# Designing a nanobody against a recombinase-like domain-containing protein

The target, a recombinase-like domain-containing protein from Alphaproteobacteria: MKKPFIPYNETHQTRCREPDPYENLIGDALEAAFARGATTLGGILPVLVERDIPAPDGGAWSEASLAAELARLAA

The starting nanobody, numbered sequentially rather than by an antibody scheme: EVQLVESGGGLVQTGDSLRLSCAASGSLSGVVWSAWFRQAPGKQRELVARVNSRDETKYADFAKVRFTISRDTAKQTVYLQMSSLRPEDTAVYYCAVLKVFRGYWGQGTQVTVSS

All structures and binding effects described here are computed rather than measured.

## Design 1

What do Arg50→Gln and Arg54→Met do to the binder's predicted affinity? They lower it sharply, so the starting nanobody remains the template, the best design so far.

In CDR2, Arg50 forms salt bridges with target Asp28 and Glu31, and Arg54 with target Glu23. The variant cannot be placed reliably, plausibly because neutral side chains leave this acidic helix face without those charged partners.

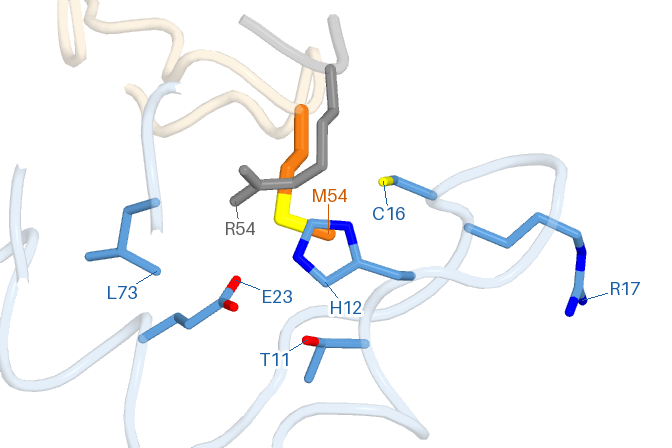
Arg54→Met near target Glu23 and Leu73, with the old side chain gray, the new one orange and target residues blue. These views use one predicted model apiece and draw its polar contacts as dashes; the text follows the consensus of the predictions, so the two can differ.

## Design 2

Do Arg54→Lys, Glu56→Leu, Leu98→Met and Gly103→Phe weaken or strengthen the modelled association? They weaken it, and the template stays.

Lys54 keeps the salt bridge to target Glu23 but loses arginine's hydrogen bond to the target's Leu73 backbone. Leu56 removes a negative charge near Glu23 but makes little contact. In CDR3, Met98 preserves leucine's contacts, while Phe103 rests against target Phe34 and Thr39 without glycine's backbone bond to Thr39. The lost hydrogen bonds may outweigh the added packing.

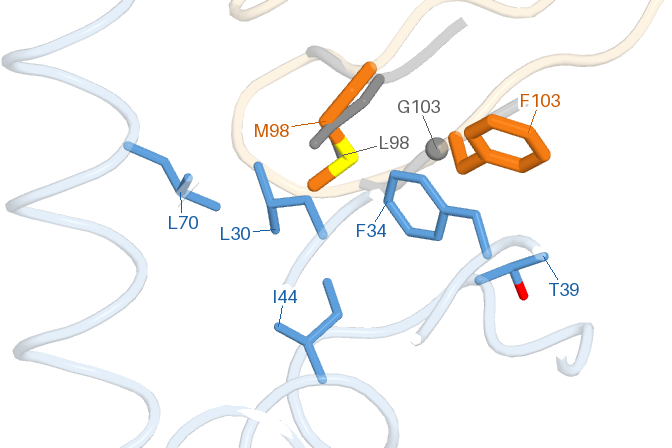
Leu98→Met and Gly103→Phe among target Leu30, Phe34 and Thr39.

## Design 3

Are Val32→Trp and Gly103→Phe expected to increase affinity? No; a large decrease is expected.

Val32, in CDR1, nestles against target Leu70 and Leu73, and Gly103 bonds to the target's Thr39 backbone. With both enlarged, no dependable binding mode emerges. Phe103 was accommodated in design 2, which casts suspicion on the tryptophan.

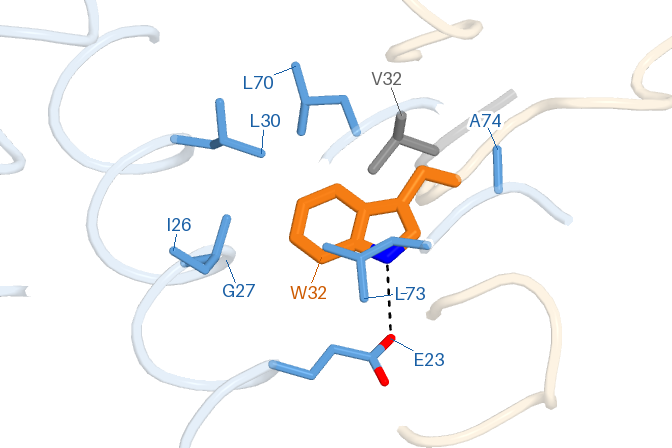
Val32→Trp near target Leu30, Leu70 and Leu73.

## Design 4

What do Gly30→Val, Val32→Leu, Ala96→Leu and Tyr104→Thr do to predicted affinity? They reduce it greatly.

In the template, Gly30 grazes target Ala74, Val32 meets the target's leucines, Ala96 lies against target Phe34, and Tyr104 brushes that ring. The variant's placement is uncertain. Enlarging small residues may crowd the interface, but no single mutation can be blamed.

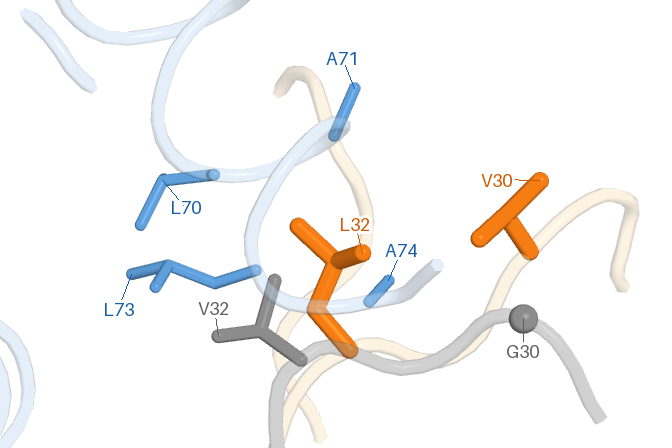
Val32→Leu and Gly30→Val near target Leu70, Leu73 and Ala74.

## Design 5

Does the variant with Val31→Ile, Arg50→Tyr, Leu98→Asp and Tyr104→His bind more weakly or more strongly in the prediction? Far more weakly, with no credible arrangement on the target.

Val31 and Tyr104 have only glancing contacts. The likelier costs are losing Arg50's salt bridges and putting a carboxylate where Leu98 meets hydrophobic target Leu30 and Phe34.

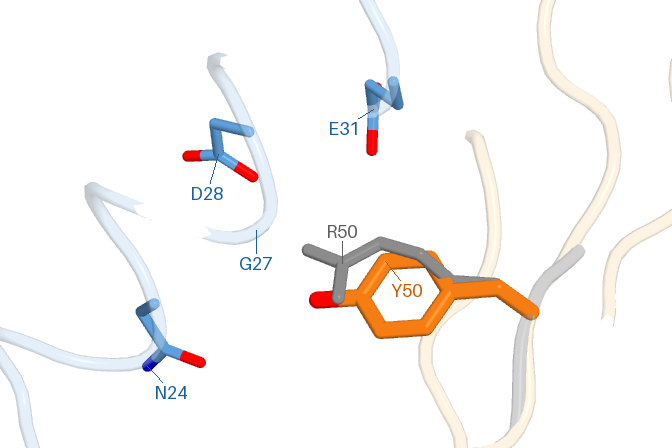
Arg50→Tyr near target Asp28 and Glu31, with the variant laid onto the earlier design's pose.

## Design 6

Are Trp33→Met and Asp55→Thr expected to increase affinity? Yes, an increase is expected, and this design becomes the template.

In CDR1, Met33 covers target Leu30 and Phe34 as tryptophan did, and its flexible chain may fit more easily. Neither residue at 55 makes lasting contact, though threonine removes a negative charge from a loop facing an acidic surface. Either mutation could account for the gain, which comes despite Arg54 now lying near the like charge of target Arg72.

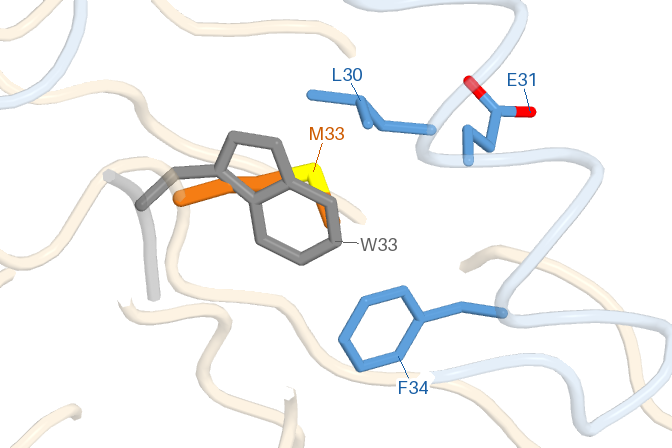
Trp33→Met beside target Leu30, Glu31 and Phe34.

## Design 7

What do Gly30→Met and Glu56→Gly do to predicted affinity? They raise it, and both are carried into the new template.

Met30 lies against target Ala74, which glycine only skimmed. Gly56 makes no persistent contact but removes the carboxylate near target Glu23. Binder Met33 also reaches target Glu31, and Arg54 settles against target Glu23 and Leu73. Added packing and reduced repulsion are both plausible contributors.

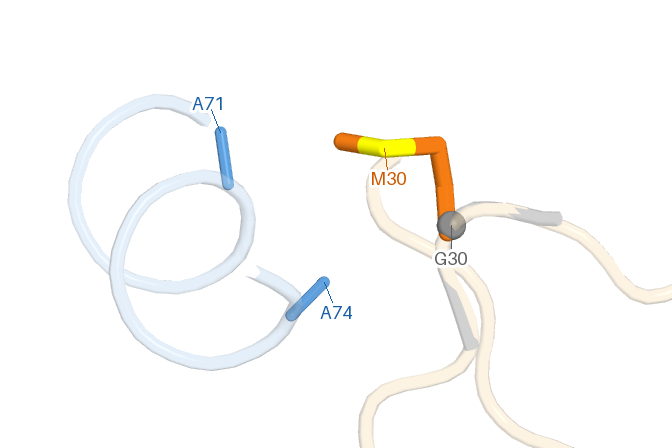
Gly30→Met beside target Ala71 and Ala74.

## Design 8

Do Met30→Asn and Thr55→Gly weaken or strengthen the computed association? They weaken it, so design 7 remains the template.

The shorter, polar Asn30 hardly reaches target Ala74, and Gly55 gives up the contacts threonine now has with target Glu23 and Asn24. Binder Val32 also loses target Leu73, suggesting that trimming these edge residues loosens the neighbouring fit.

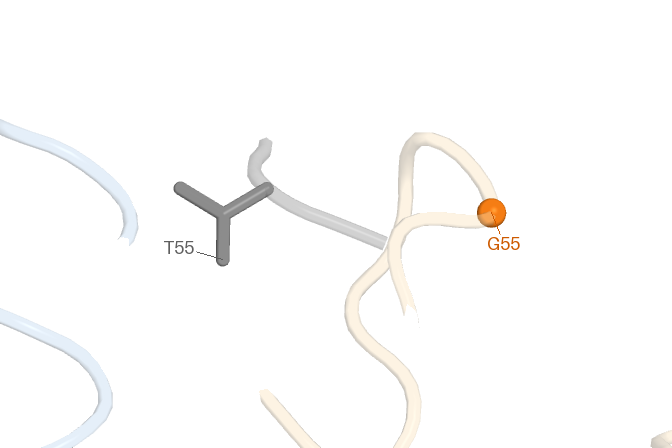
Thr55→Gly, with the old binder laid onto the new pose and no target residue close enough to draw.

## Design 9

Are Met33→Phe and Arg102→Gln expected to increase affinity? No; a decrease is expected.

Phe33 keeps target Leu30 and Phe34 but loses Glu31. Binder Arg50 and Ser53 lose their hydrogen bonds to the target backbone at Gly27 and Leu73, respectively. Position 102 only brushes target Thr39 either way, so the rigid ring at 33 seems the likelier cause.

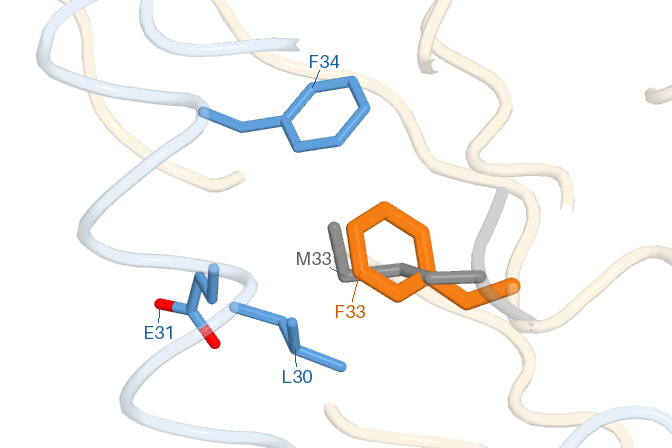
Met33→Phe beside target Leu30, Glu31 and Phe34.

## Design 10

What do Val31→Thr and Met33→Phe do to predicted affinity? They lower it.

Thr31, like valine, scarcely meets target Ala74. Phe33 again misses target Glu31, and the same hydrogen bonds from Arg50 and Ser53 disappear. This repetition with a different companion mutation strengthens the inference that phenylalanine disturbs how CDR2 sits.

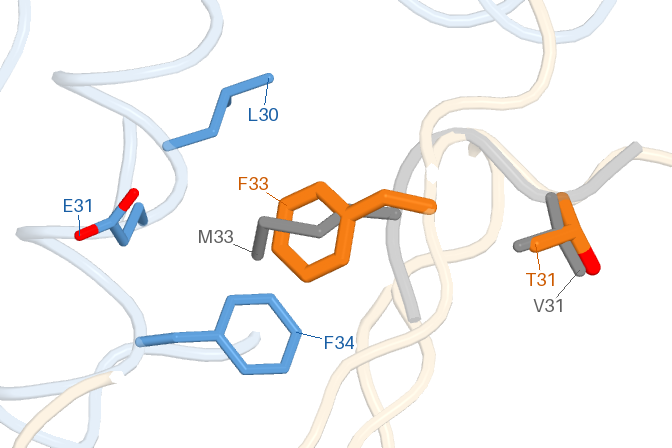
Met33→Phe and Val31→Thr, with target Leu30, Glu31 and Phe34.

## Design 11

Does the variant with Arg54→Phe and Leu98→Ile weaken or strengthen the modelled association? It weakens it substantially.

Phe54 touches target Glu23, Gly27 and Leu73 and avoids repelling target Arg72, but sacrifices the Glu23 salt bridge. Ile98, branched nearer the backbone, keeps target Leu30 and Phe34 but misses Leu70. Binder Val32 and Met33 also lose hydrophobic contacts, so both charge pairing and fit may suffer.

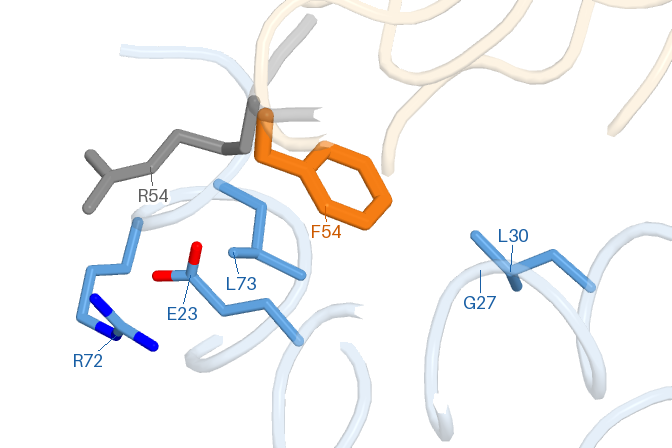
Arg54→Phe among target Glu23, Gly27, Arg72 and Leu73.

## Design 12

Are Val32→Ala, Ser53→Asn, Val97→Pro and Tyr104→Asn expected to increase affinity? No; a steep decrease is expected, and the binder's position becomes uncertain.

Alanine offers target Leu70 and Leu73 less surface than valine, and asparagine may disrupt Ser53's bond to the Leu73 backbone. Val97 and Tyr104 only skim target Phe34, but replacing them could reshape the base of CDR3.

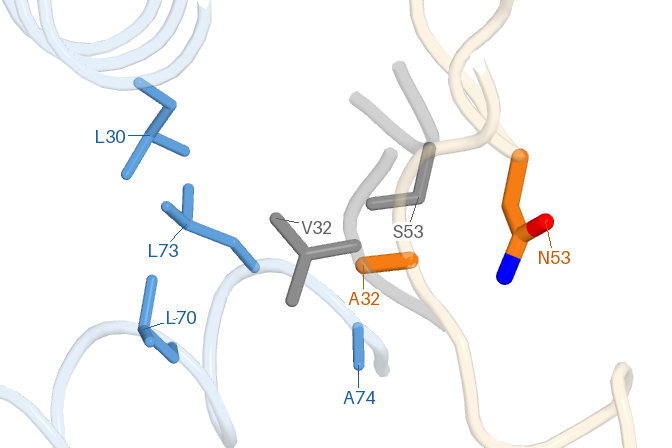
Val32→Ala and Ser53→Asn near target Leu70 and Leu73, with the variant laid onto the earlier design's pose.

## Design 13

What do Met33→Tyr and Arg54→His do to predicted affinity? They lower it markedly.

Tyr33 keeps target Leu30 and Phe34 and hydrogen-bonds to the target's Glu31 backbone. His54 bonds to the backbone of target Arg72 and Leu73 but loses Glu23. The new bonds apparently cannot offset a ring at 33, the missing salt bridge, or both.

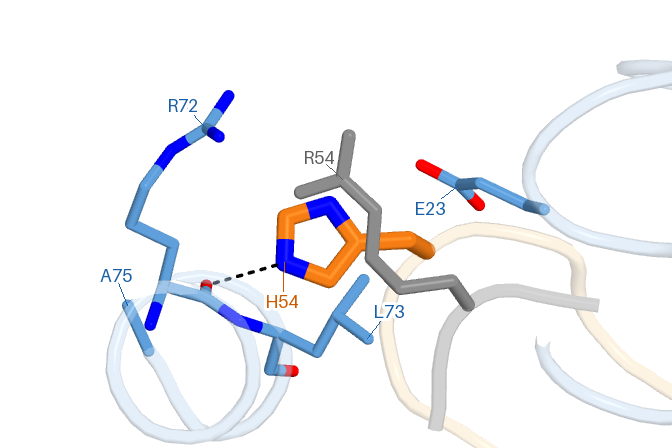
Arg54→His near target Glu23, Arg72 and Leu73.

## Design 14

Do Val32→Ala and Tyr104→Gly weaken or strengthen the computed association? They weaken it severely, leaving no trustworthy model of the complex.

Shortening Val32 probably leaves a gap beside target Leu70 and Leu73. Tyr104 has little contact with target Phe34 but might support CDR3, so either loss could matter.

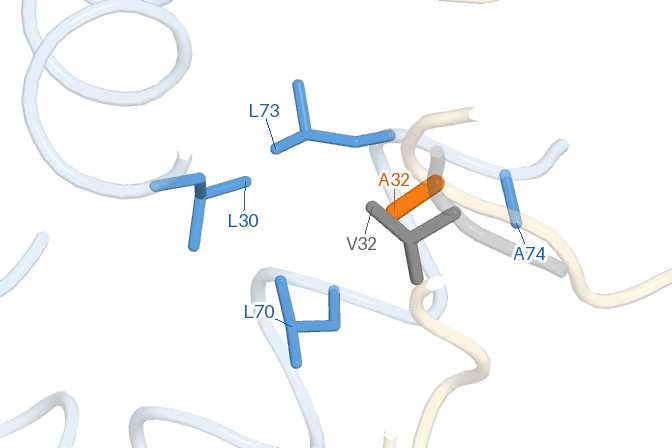
Val32→Ala near target Leu30, Leu70 and Leu73.

## Design 15

Are Ser53→Tyr, Arg54→His, Gly56→Glu and Thr57→Pro expected to increase affinity? Yes, an increase is expected, and all four enter the template.

CDR2 rearranges its contacts. Tyr53 lies against target Glu23 and Leu73 and hydrogen-bonds to the backbone of Glu23 and Gly27. His54 gives up the salt bridge and bonds to the backbone of target Ala74 and Ala75. The restored Glu56 now meets target Cys16 and Arg17, pairing backbone to backbone with Arg17. Pro57, like threonine, makes no lasting contact but may stiffen the loop.

His54 also appeared in the much poorer design 13, so its value probably depends on context. Here Tyr53 takes over the surface that Arg54 used to cover.

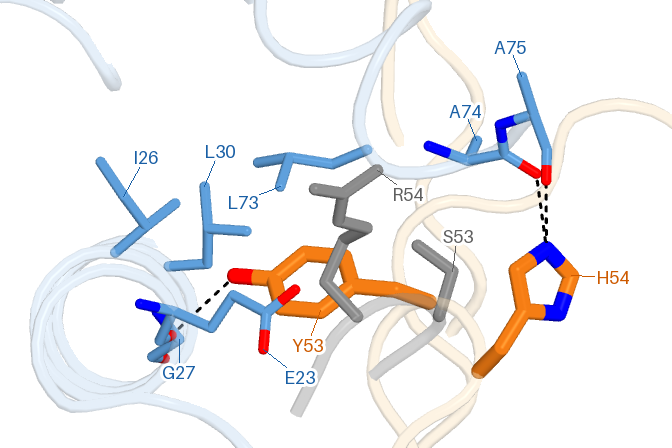
Arg54→His and Ser53→Tyr near target Glu23, Gly27, Leu73 and Ala75, with the old binder laid onto the new pose.

## Design 16

What do Met30→Leu, Val32→Phe, Thr55→Asn and Leu98→Phe do to predicted affinity? They cut it sharply.

Phe32 and Phe98 reach more of the target's hydrophobic surface, including Ile26 and Leu70, respectively, while Leu30 shifts from target Ala71 to Ala74. However, Asn55 loses threonine's contacts with target Glu18 and Pro19, and Tyr53 and His54 lose hydrogen bonds to the target backbone. The larger rings may push CDR2 out of position.

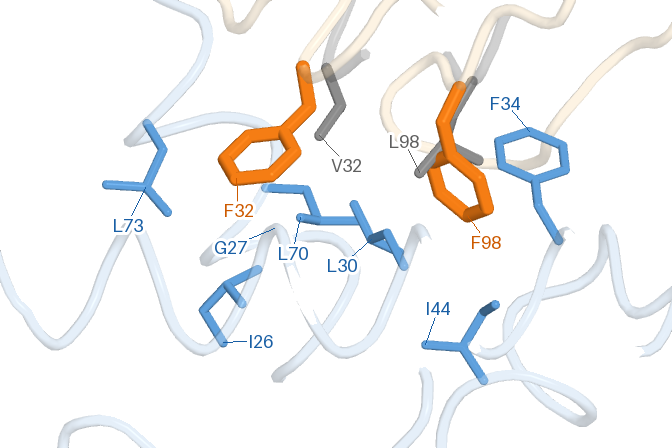
Leu98→Phe and Val32→Phe among target Ile26, Leu30, Phe34 and Leu70.

## Design 17

Do His54→Tyr and Ala96→Pro weaken or strengthen the modelled association? They weaken it greatly, and the binder shifts on the target.

Tyr54 abandons histidine's bonds to target Ala74 and Ala75 and lies against Glu23 and Leu73, while Tyr53 loses Glu23. The two tyrosines may compete for one site. Pro96 still touches target Phe34 but could strain the binder's backbone.

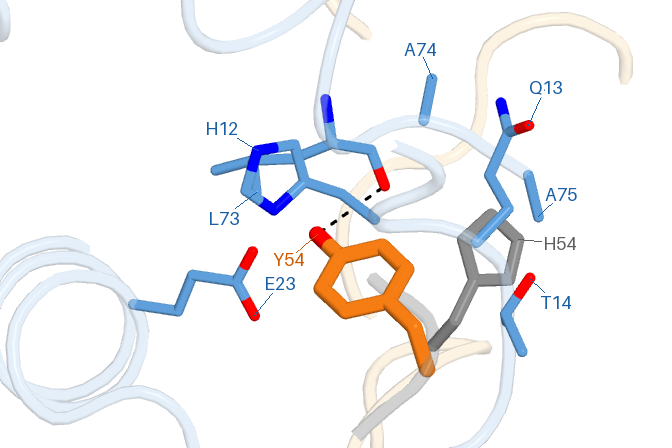
His54→Tyr near target Glu23, Leu73, Ala74 and Ala75.

## Design 18

Are Val31→Thr and Arg50→Lys expected to increase affinity? No; a large decrease is expected.

Thr31 remains marginal at target Ala74. Lys50 keeps the salt bridges to target Asp28 and Glu31 and the bond to Gly27's backbone, but no longer lies against Gly27. Binder Lys58 loses its Glu31 salt bridge. Arginine's broad, flat head may organize this network better, though the contacts do not fully explain so large a drop.

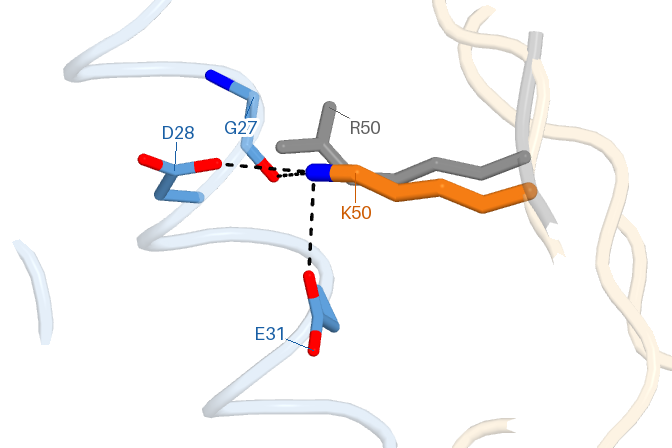
Arg50→Lys beside target Gly27, Asp28 and Glu31.

## What the predictions favor

Design 15 is the best overall, with a confidently modelled interface and far stronger predicted binding than the start. It carries Gly30→Met, Trp33→Met, Ser53→Tyr, Arg54→His, Asp55→Thr and Thr57→Pro.

Its sequence: EVQLVESGGGLVQTGDSLRLSCAASGSLSMVVMSAWFRQAPGKQRELVARVNYHTEPKYADFAKVRFTISRDTAKQTVYLQMSSLRPEDTAVYYCAVLKVFRGYWGQGTQVTVSS

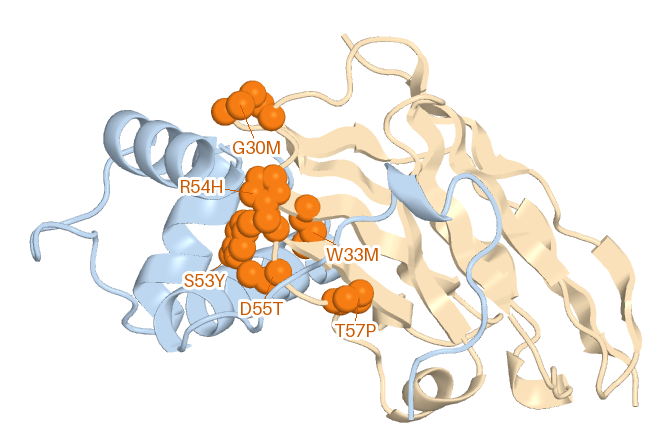
The final complex, with the target pale blue, the binder pale orange and side chains that differ from the start as orange spheres.

Because mutations always came in groups, preferences at single positions are inferences. Against target Leu30, Phe34, Ile44 and Leu70, the predictions favor aliphatic binder residues: Val32, Met33, Ala96 and Leu98. Framework Phe37 and Trp105 also cover target Phe34, while Met30, Val100 and Phe101 meet the target's last helix. Gly103 supplies a backbone bond to target Thr39.

Target Asp28 and Glu31 call for positive partners, supplied by Arg50 and Lys58. Near target Glu23, the predictions favor Arg54 when position 53 is serine, but prefer the remodelled CDR2, with Tyr53 and His54 bonding to the target backbone and Thr55 and Glu56 meeting the target loop from Cys16 to Pro19.

The predictions argue against resizing Val32, placing rings at 33 or 103, substituting Leu98, or replacing Arg50, even with lysine. Replacing Tyr104 also fared badly, though always alongside changes at 32 or 50. Extra hydrophobic contact is not favored when it comes with the loss of hydrogen bonds to the target backbone.